Q: What surface does this nanobody cover on its target, the methyltransferase type 12 domain-containing protein from Pigmentiphaga sp.?

Target: MLEPSAGTGNLLRAARLQASGLNFCAVEINPQLVQLLRQAELADRIECRDFLNLTPEDLGRFDRIVMNPPFANAADIRHIRHAASFLRPGGLLVAICAAGPRQHAQLRPLVMAAGGTWEPLPDDAFLAAGTHVRTVLLTWPA

Starting nanobody: DVQLQASGGGSVQAGGSLRLSCVASQNISGFDVVGWYRQVPGSQRERVALILLSIIYYAGSVEGRFTISRDNAKNSIYLQMNNLKPEDSAVYYCRAITTRVYWGQGTQVTVSS

Predicted complex (target, then binder):
């Protein structure tokens, strides 16, 4: 499993509770957040890199990719499109993105063409972050 | 293929509670998206609740009254429905998204006033 832009590791933490025997790979650009991820032992492999500068040749390919990328300046679009290239055959990418016009125009057609799903979430996003954010939960099969 | 079997529906008076269960024929990964939908005749199927890891969604009309949960060891998804209202009457369907979308057959919930 790959989590690009892992941040403080909230998704990794939940994933470890669901499956203790899987190999988790995390990518995080912020070295201080990488330190937190290492101290919490949330992933078996941690790369302190800009995910957009990595390739499948660098990291390998994955059966599952789960991501909640940064949203600013359409970074969610760039990260999600990039992550799709890291899937193994029969793999699945699951991601959160902003529910904006750019995501609808630039990301949704790619997801639907791959046979995925596009699930707009109404205002009160479920992330329990206390922030009111309009988001989409998408799935993208390999 | 994954087969989903929904159960736990029935008739209840307003203010009552029901617990829906959905059992999958194969392992559903905690990394798969699972949820509950409902449909009133003549309407489109509407999303009630979704869960993926720590990400949980509820429709505004059920928030605070319904709770989605999963037990991966039993390949089961649950919907606890409290303080039921007549407008909650519908056929309830479970859904799982792996590399494909799978739907259960549905279970009828009827809430009388």
């Amino acid at each position: 499993m790959l989590e690009p832009s892992a941040g403080t590791g909230n998704l990794l933490r939940a994933a470890r509770l669901q499956a203790s025997g899987l190999n988790f790979c995390a990518v995080e650009i912020n070295p201080q957040l990488v330190q937190l991820l290492r101290q919490a032992e949330l992933a078996d492999r941690i790369e302190c890199r800009d995910f957009l500068n990595l390739t499948p040749e660098d990291l390998g390919r994955f059966d599952r990719i789960v991501m909640n990328p940064p949203f600013a300046n359409a970074a969610d679009i760039r990260h999600i499109r990039h992550a799709a290239s890291f899937l193994r055959p029969g793999g699945l990418l699951v991601a959160i993105c902003a529910a904006g016009p750019r995501q609808h125009a630039q990301l949704r057609p790619l997801v639907m063409a791959a046979g995925g799903t596009w699930e707009p979430l109404p205002d009160d996003a479920f992330l329990a972050a206390g922030t009111h954010v309009r988001t989409v939960l998408l799935t993208w099969p390999a | 293929d994954v087969q989903l079997q929904a159960s736990g529906g029935g008739s209840v008076q307003a203010g009552g509670s029901l617990r829906l269960s959905c059992v999958a024929s194969q392992n559903i990964s905690g990394f798969d998206v699972v949820g509950w939908y409902r449909q009133v005749p003549g309407s489109q199927r509407e999303r009630v609740a979704l869960i993926l890891l720590s990400i949980i969604y509820y429709a505004g009309s059920v928030e605070g009254r319904f709770t989605i949960s999963r037990d991966n060891a039993k390949n089961s998804i649950y919907l606890q429905m409290n303080n039921l209202k007549p407008e909650d009457s519908a056929v309830y369907y479970c859904r799982a998204i792996t590399t494909r979308v799978y739907w259960g057959q549905g279970t009828q919930v009827t809430v009388s006033s």

A: It covers a largely nonpolar patch made of a helix (L11, A14, A15), strands (V66, V94, I96, L137) and a loop (L121, P122), along with the target's charged R64 and E119. Numbering runs sequentially along each chain, with no antibody scheme. All structures and binding outcomes here are computed predictions, not experimental measurements.

Q: What does F31M+D32H+V101P do in the first round?

A: The variant is predicted to bind far worse. In the starting CDR1, F31 nestles among target residues including A15, L22, F24 and V66, and D32 forms a salt bridge with the target's R64. V101 in CDR3 only grazes target T117. The variant has no reliable placement, and no single substitution can be blamed. The start remains the working design.

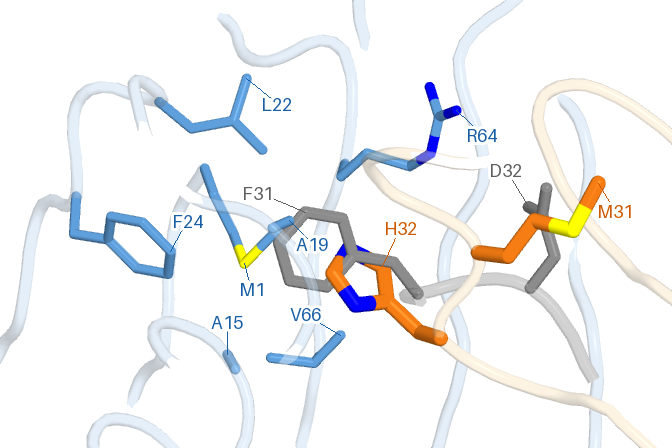
F31M and D32H near target A15, F24, R64 and V66, with old side chains gray, new ones orange and target residues blue. These views use one predicted model apiece and draw its polar contacts as dashes; a bond that most other predictions lack is treated as absent in the text.

Q: What about I55L, in CDR2?

A: It is predicted to bind about as well. Isoleucine rests against the target's L11 and I96, and leucine keeps both while reaching L127 and A128. The added contacts bring no clear benefit, so I55 stays.

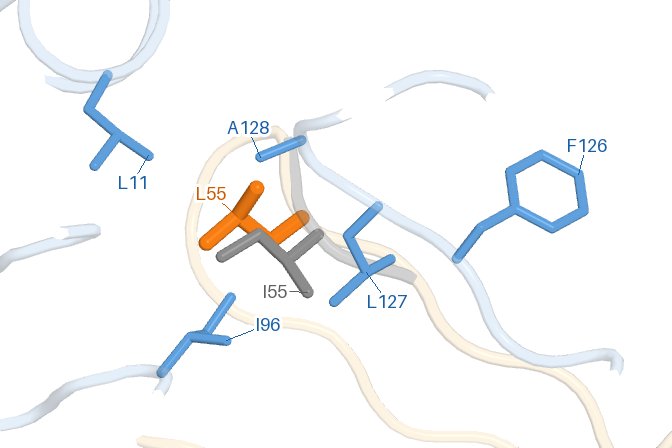
I55L beside target L11, I96, L127 and A128.

Q: And V33A, in CDR1?

A: This is predicted to destabilize the complex severely. V33 lies against the target's L137, whereas the alanine variant cannot be placed with confidence. Trimming valine to a methyl group probably leaves a gap over the nonpolar strands.

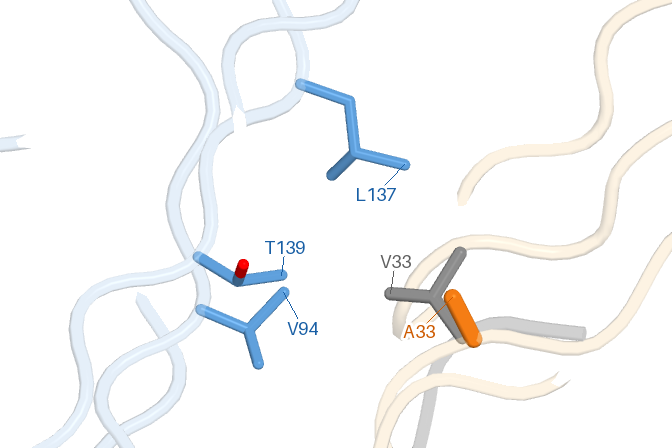
V33A, laid onto the earlier design's pose, with target V94, L137 and T139.

Q: How does D32N fare?

A: It is predicted to bind much worse. Asparagine is about the size of aspartate but lacks the charge that pairs with the target's R64. Its own contacts are uncertain, but so large an effect from this lone substitution suggests that the salt bridge matters.

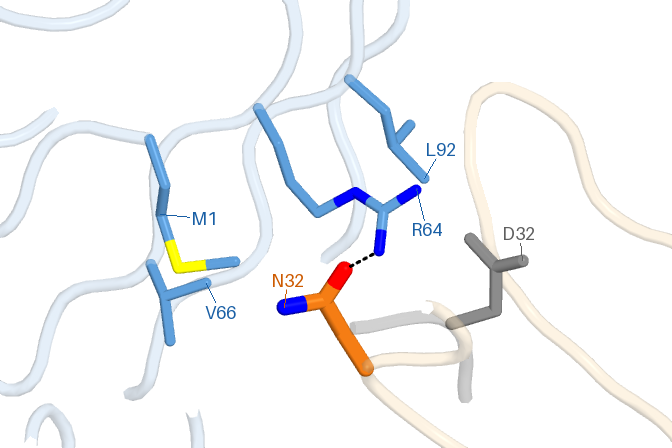
D32N with target M1, R64, V66 and L92.

Q: What comes of S29P+L53P+Y57T?

A: Together they are predicted to destabilize the complex greatly, and no dependable arrangement emerges. Beforehand, S29 in CDR1 brushes target R64, while in CDR2, L53 covers target L11, A14 and A15, and Y57 meets target L121 and P122. Prolines may distort the binder's loops, and threonine offers less surface than a ring, but these effects cannot be separated.

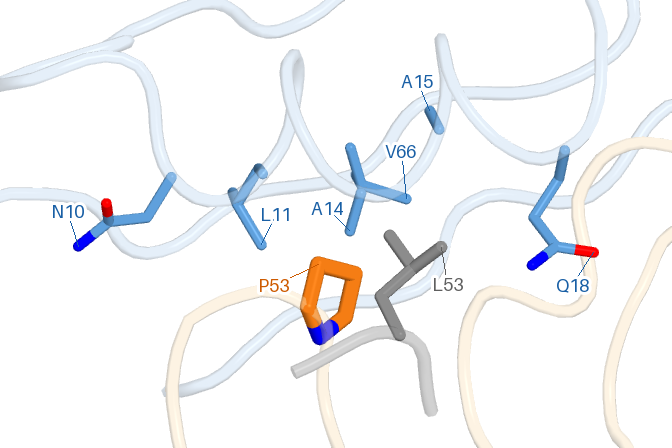
L53P near target L11, A14, A15 and Q18.

Q: What does G30D do in CDR1?

A: Predicted binding is essentially unchanged. Glycine skims the target's Q18, and aspartate merely skims its R64. Elsewhere, binder D32 gains packing with target L92 and V94, and binder Y37 with target E119, while binder F31 loses target M1, A15 and L22. These shifts may cancel out, and the working design keeps G30.

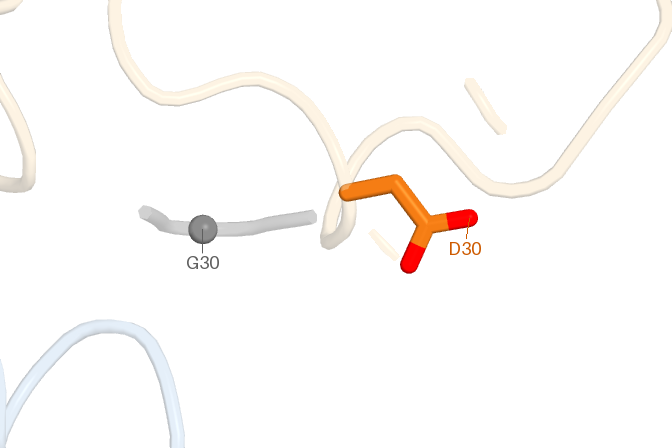
G30D, with the old binder laid onto the new pose and no target residue close enough to draw.

Q: And G30Y, at the same position?

A: That variant is predicted to bind far worse. Glycine's slight contact with target Q18 does not explain this, and tyrosine's position is unresolved. Since aspartate is tolerated, the ring's bulk is a likelier cause than a strict need for glycine.

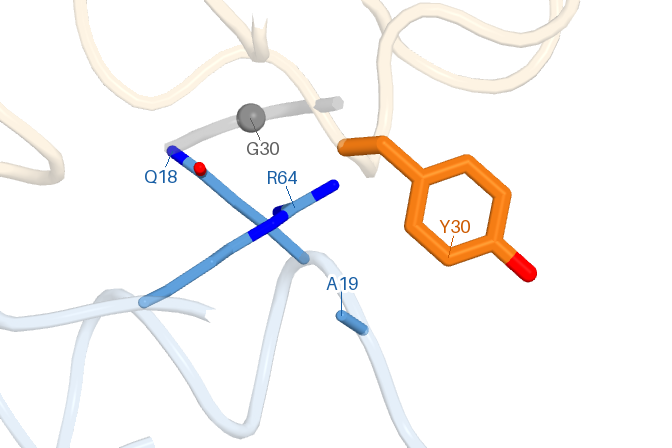
G30Y with target Q18, A19 and R64.

Q: What happens with S54A+I97L?

A: The pair is predicted to destabilize the complex sharply. S54 in CDR2 lightly touches target N10, L11 and A14, and I97 in CDR3 sits on target T117 and T139. With no trustworthy structure for the variant, either the lost hydroxyl or the shifted branching could be responsible.

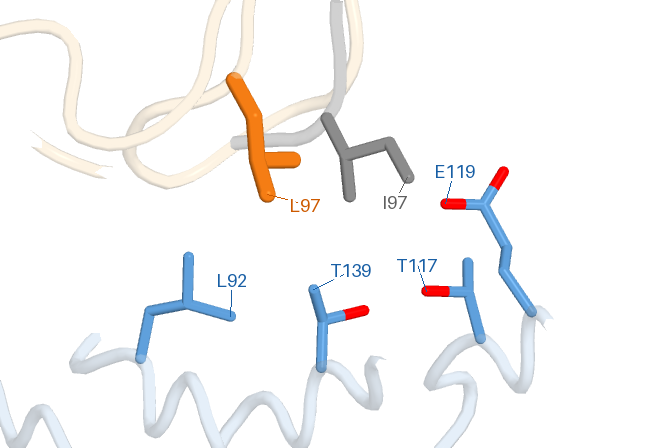
I97L among target L92, T117, E119 and T139.

Q: How about Y57I+T99Y?

A: It is predicted to bind much worse, with no clear binding geometry. The binder gives up the ring that lies on target L121 and P122, and gains one in CDR3, where T99 only skirts target G90, G91, L92 and P141. Lost packing and new crowding are both plausible.

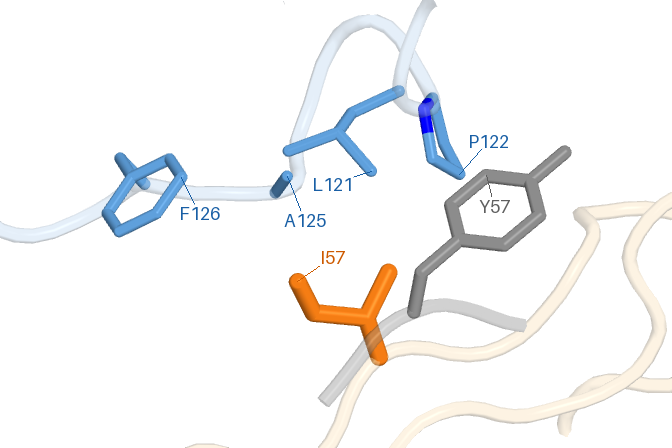
Y57I beside target L121, P122, A125 and F126.

Q: What is the effect of D32L+L52G+S54T?

A: These are predicted to destabilize the complex heavily. D32L removes the charge facing target R64, L52G removes the CDR2 side chain touching target V94, and S54T adds bulk near the target's helix. The new contacts are unknown, though D32N suggests that losing the charge could be enough.

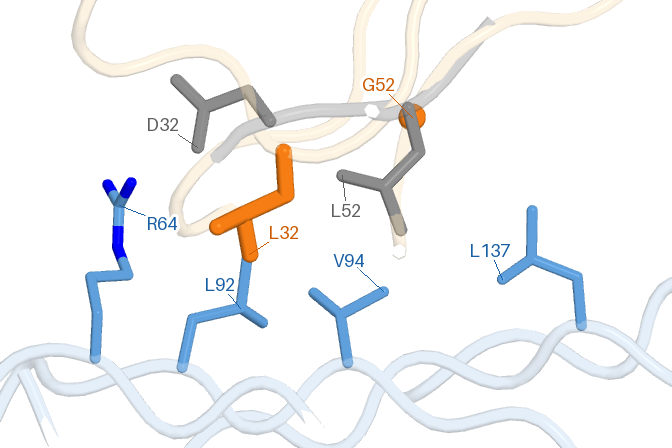
D32L and L52G, laid onto the earlier design's pose, with target R64, L92, V94 and L137.

Q: And F31P+L52R+R95A?

A: This variant is predicted to bind far worse and cannot be positioned reliably. It loses the F31 ring from the target's nonpolar surface, puts a charge where L52 meets target V94, and removes the salt bridge from R95 in CDR3 to target E119. Any of these could be costly.

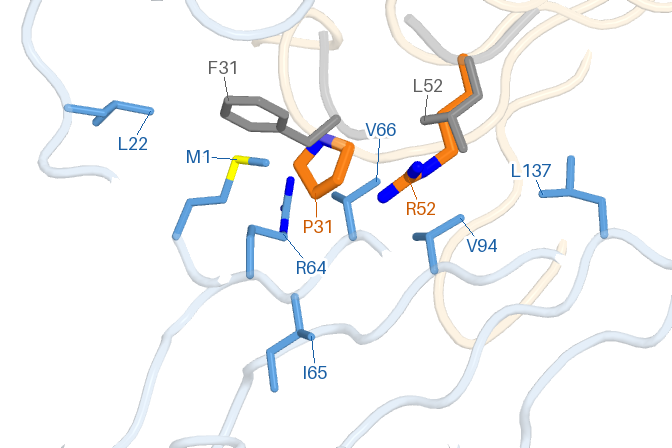
F31P and L52R, laid onto the earlier design's pose, near target L22, R64, V66 and V94.

Q: What does T99D do alone?

A: It is predicted to destabilize the complex greatly. Threonine's faint contacts with target G90, G91, L92 and P141 do not account for that, and aspartate's are undetermined. A charge may be hard to accommodate beside this uncharged patch. The working design is still the starting sequence.

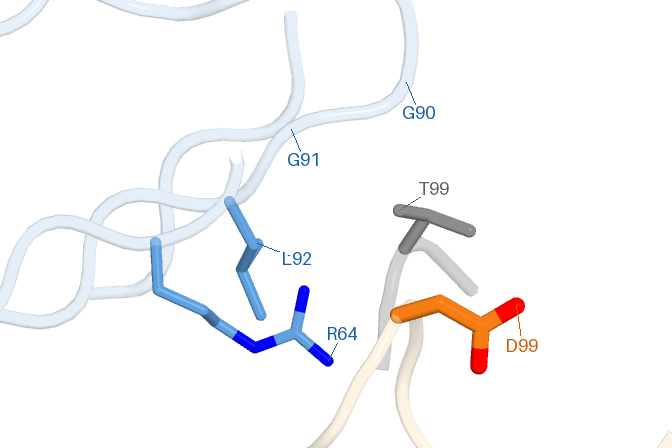
T99D with target R64, G90, G91 and L92.

Q: How does Y57F+Y58W turn out?

A: It is predicted to bind better and becomes the working design. In CDR2, Y57 lies on target L121 and P122, whereas F57 meets L121, F126 and L137. Losing the hydroxyl may suit these nonpolar neighbours. Binder position 58 stays peripheral, brushing target P122 instead of F126, and binder I55 loses its packing with target L11 and I96. This round cannot divide the credit between the substitutions.

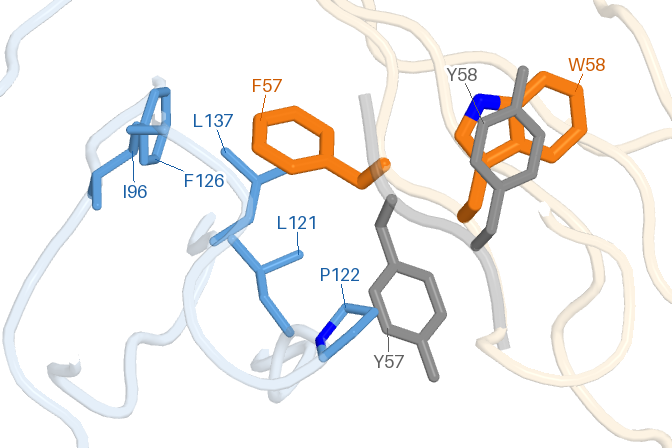
Y57F and Y58W with target L121, P122, F126 and L137.

Q: On that background, what does L53W+R95K+T98I do?

A: The combination is predicted to bind much worse, and its placement is uncertain. In the working design, L53 rests on target A14, A15 and Q18, R95 pairs with target E119, and T98 in CDR3 grazes target L92. Tryptophan may crowd the helix, and lysine keeps arginine's charge but not its hydrogen-bonding geometry. None of these substitutions is kept.

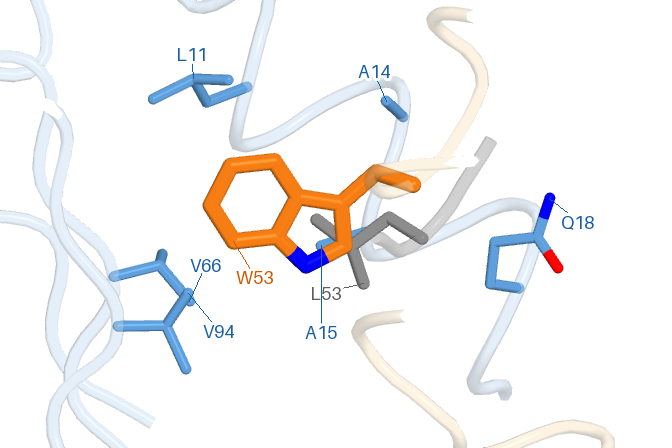
L53W near target L11, A14, A15 and Q18.

Q: What about L52W?

A: It is predicted to stabilize the complex greatly and joins the working design. Leucine packs only against the target's V94, while tryptophan also reaches L11, V66, I96 and L137. The broad ring appears to fill nonpolar space between helix and strands. Elsewhere, binder D32 gains packing with target R64 and L92, and binder Y37 with target E119, while binder F31 leaves target M1, A15 and L22. Similar shifts bring no gain with G30D, which points to the ring's own contacts.

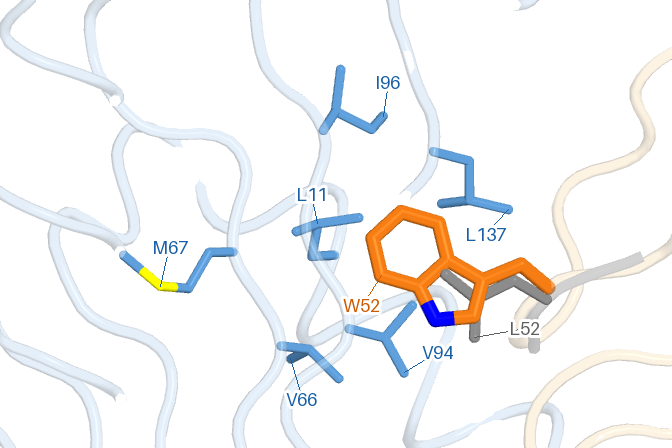
L52W among target L11, V66, V94, I96 and L137.

Q: What follows from I55T+F57Y?

A: The variant is predicted to bind worse, so I55 and F57 stay. I55 now touches target A14, but threonine holds no lasting contact. Tyrosine keeps target L121 and A125 but loses the contact that F57 makes with F126. Binder F31 gains packing, while binder D32 and Y37 lose some. Added polarity at either substituted position may be the cause.

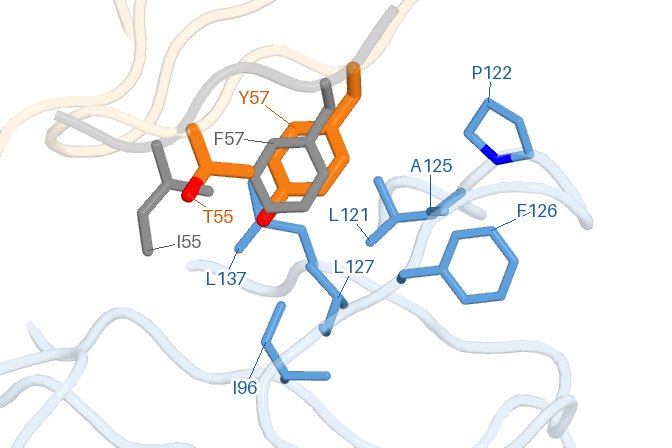
F57Y and I55T with target I96, L121, A125 and F126.

Q: And D32Q+L53T?

A: This pair is predicted to destabilize the complex severely and is dropped. Glutamine still lies against target R64 and L92 and adds V94, but the salt bridge disappears, as does a hydrogen bond from binder T98 to R64. T53 keeps target A14 and A15 but loses L11. In line with D32N, packing seems unable to replace the charge, though L53T may contribute.

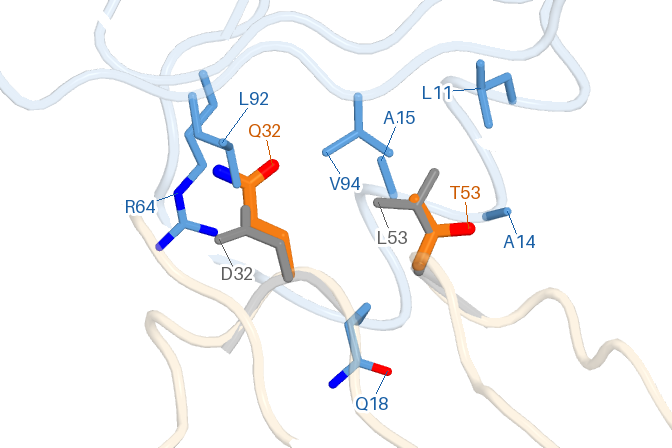
L53T and D32Q with target L11, A14, A15, R64 and L92.

Q: What does V33I+I55M+V101T do?

A: It is predicted to bind better and is carried forward. I33 keeps valine's contact with target L137, M55 trades target A14 for L11 and F126, and T101, like valine, only brushes target T117. Flexible methionine may help by spanning the target's helix and loop, but its contribution is not isolated.

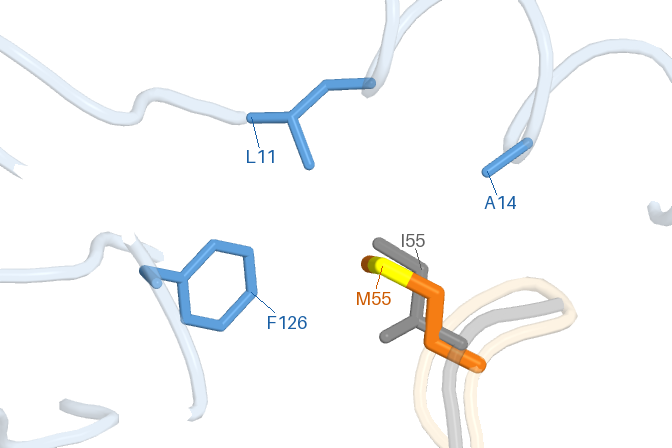
I55M with target L11, A14 and F126.

Q: Which design is best overall?

A: The one carrying V33I+L52W+I55M+Y57F+Y58W+V101T. It is predicted to bind far better than the start, and its interface is modelled with confidence.

Final nanobody: DVQLQASGGGSVQAGGSLRLSCVASQNISGFDIVGWYRQVPGSQRERVALIWLSMIFWAGSVEGRFTISRDNAKNSIYLQMNNLKPEDSAVYYCRAITTRTYWGQGTQVTVSS

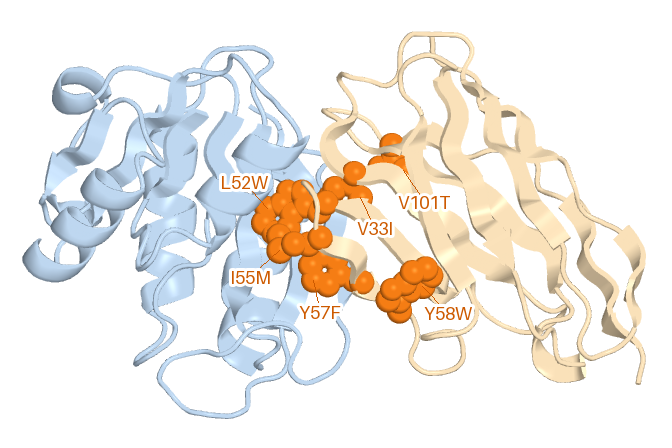
The whole final complex, with the target pale blue, the binder pale orange and side chains that differ from the start as orange spheres.

Q: What does this target want from a binder?

A: The predictions favor a well-filled nonpolar centre. The clearest gain is a large aromatic side chain at binder position 52, spanning target L11, V66, V94, I96 and L137. Around it, they favor valine or isoleucine at 33 against target L137, leucine at 53 on the helix, and nonpolar residues such as M55 and F57 near target F126. Evidence for those last preferences comes from combined substitutions.

Polar contacts complete the modelled interface. Binder D32 supplies a negative charge to target R64, backed by a hydrogen bond from binder T98. Target E119 takes salt bridges from the binder's R95 and framework R47, plus a hydrogen bond from framework Y37, though none of these is changed alone.

On the binder, the predictions argue against neutralizing 32, shrinking 33, or placing tyrosine at 30 or aspartate at 99. More tentatively, they disfavor prolines in the binding loops and hydroxyl groups at 55 and 57.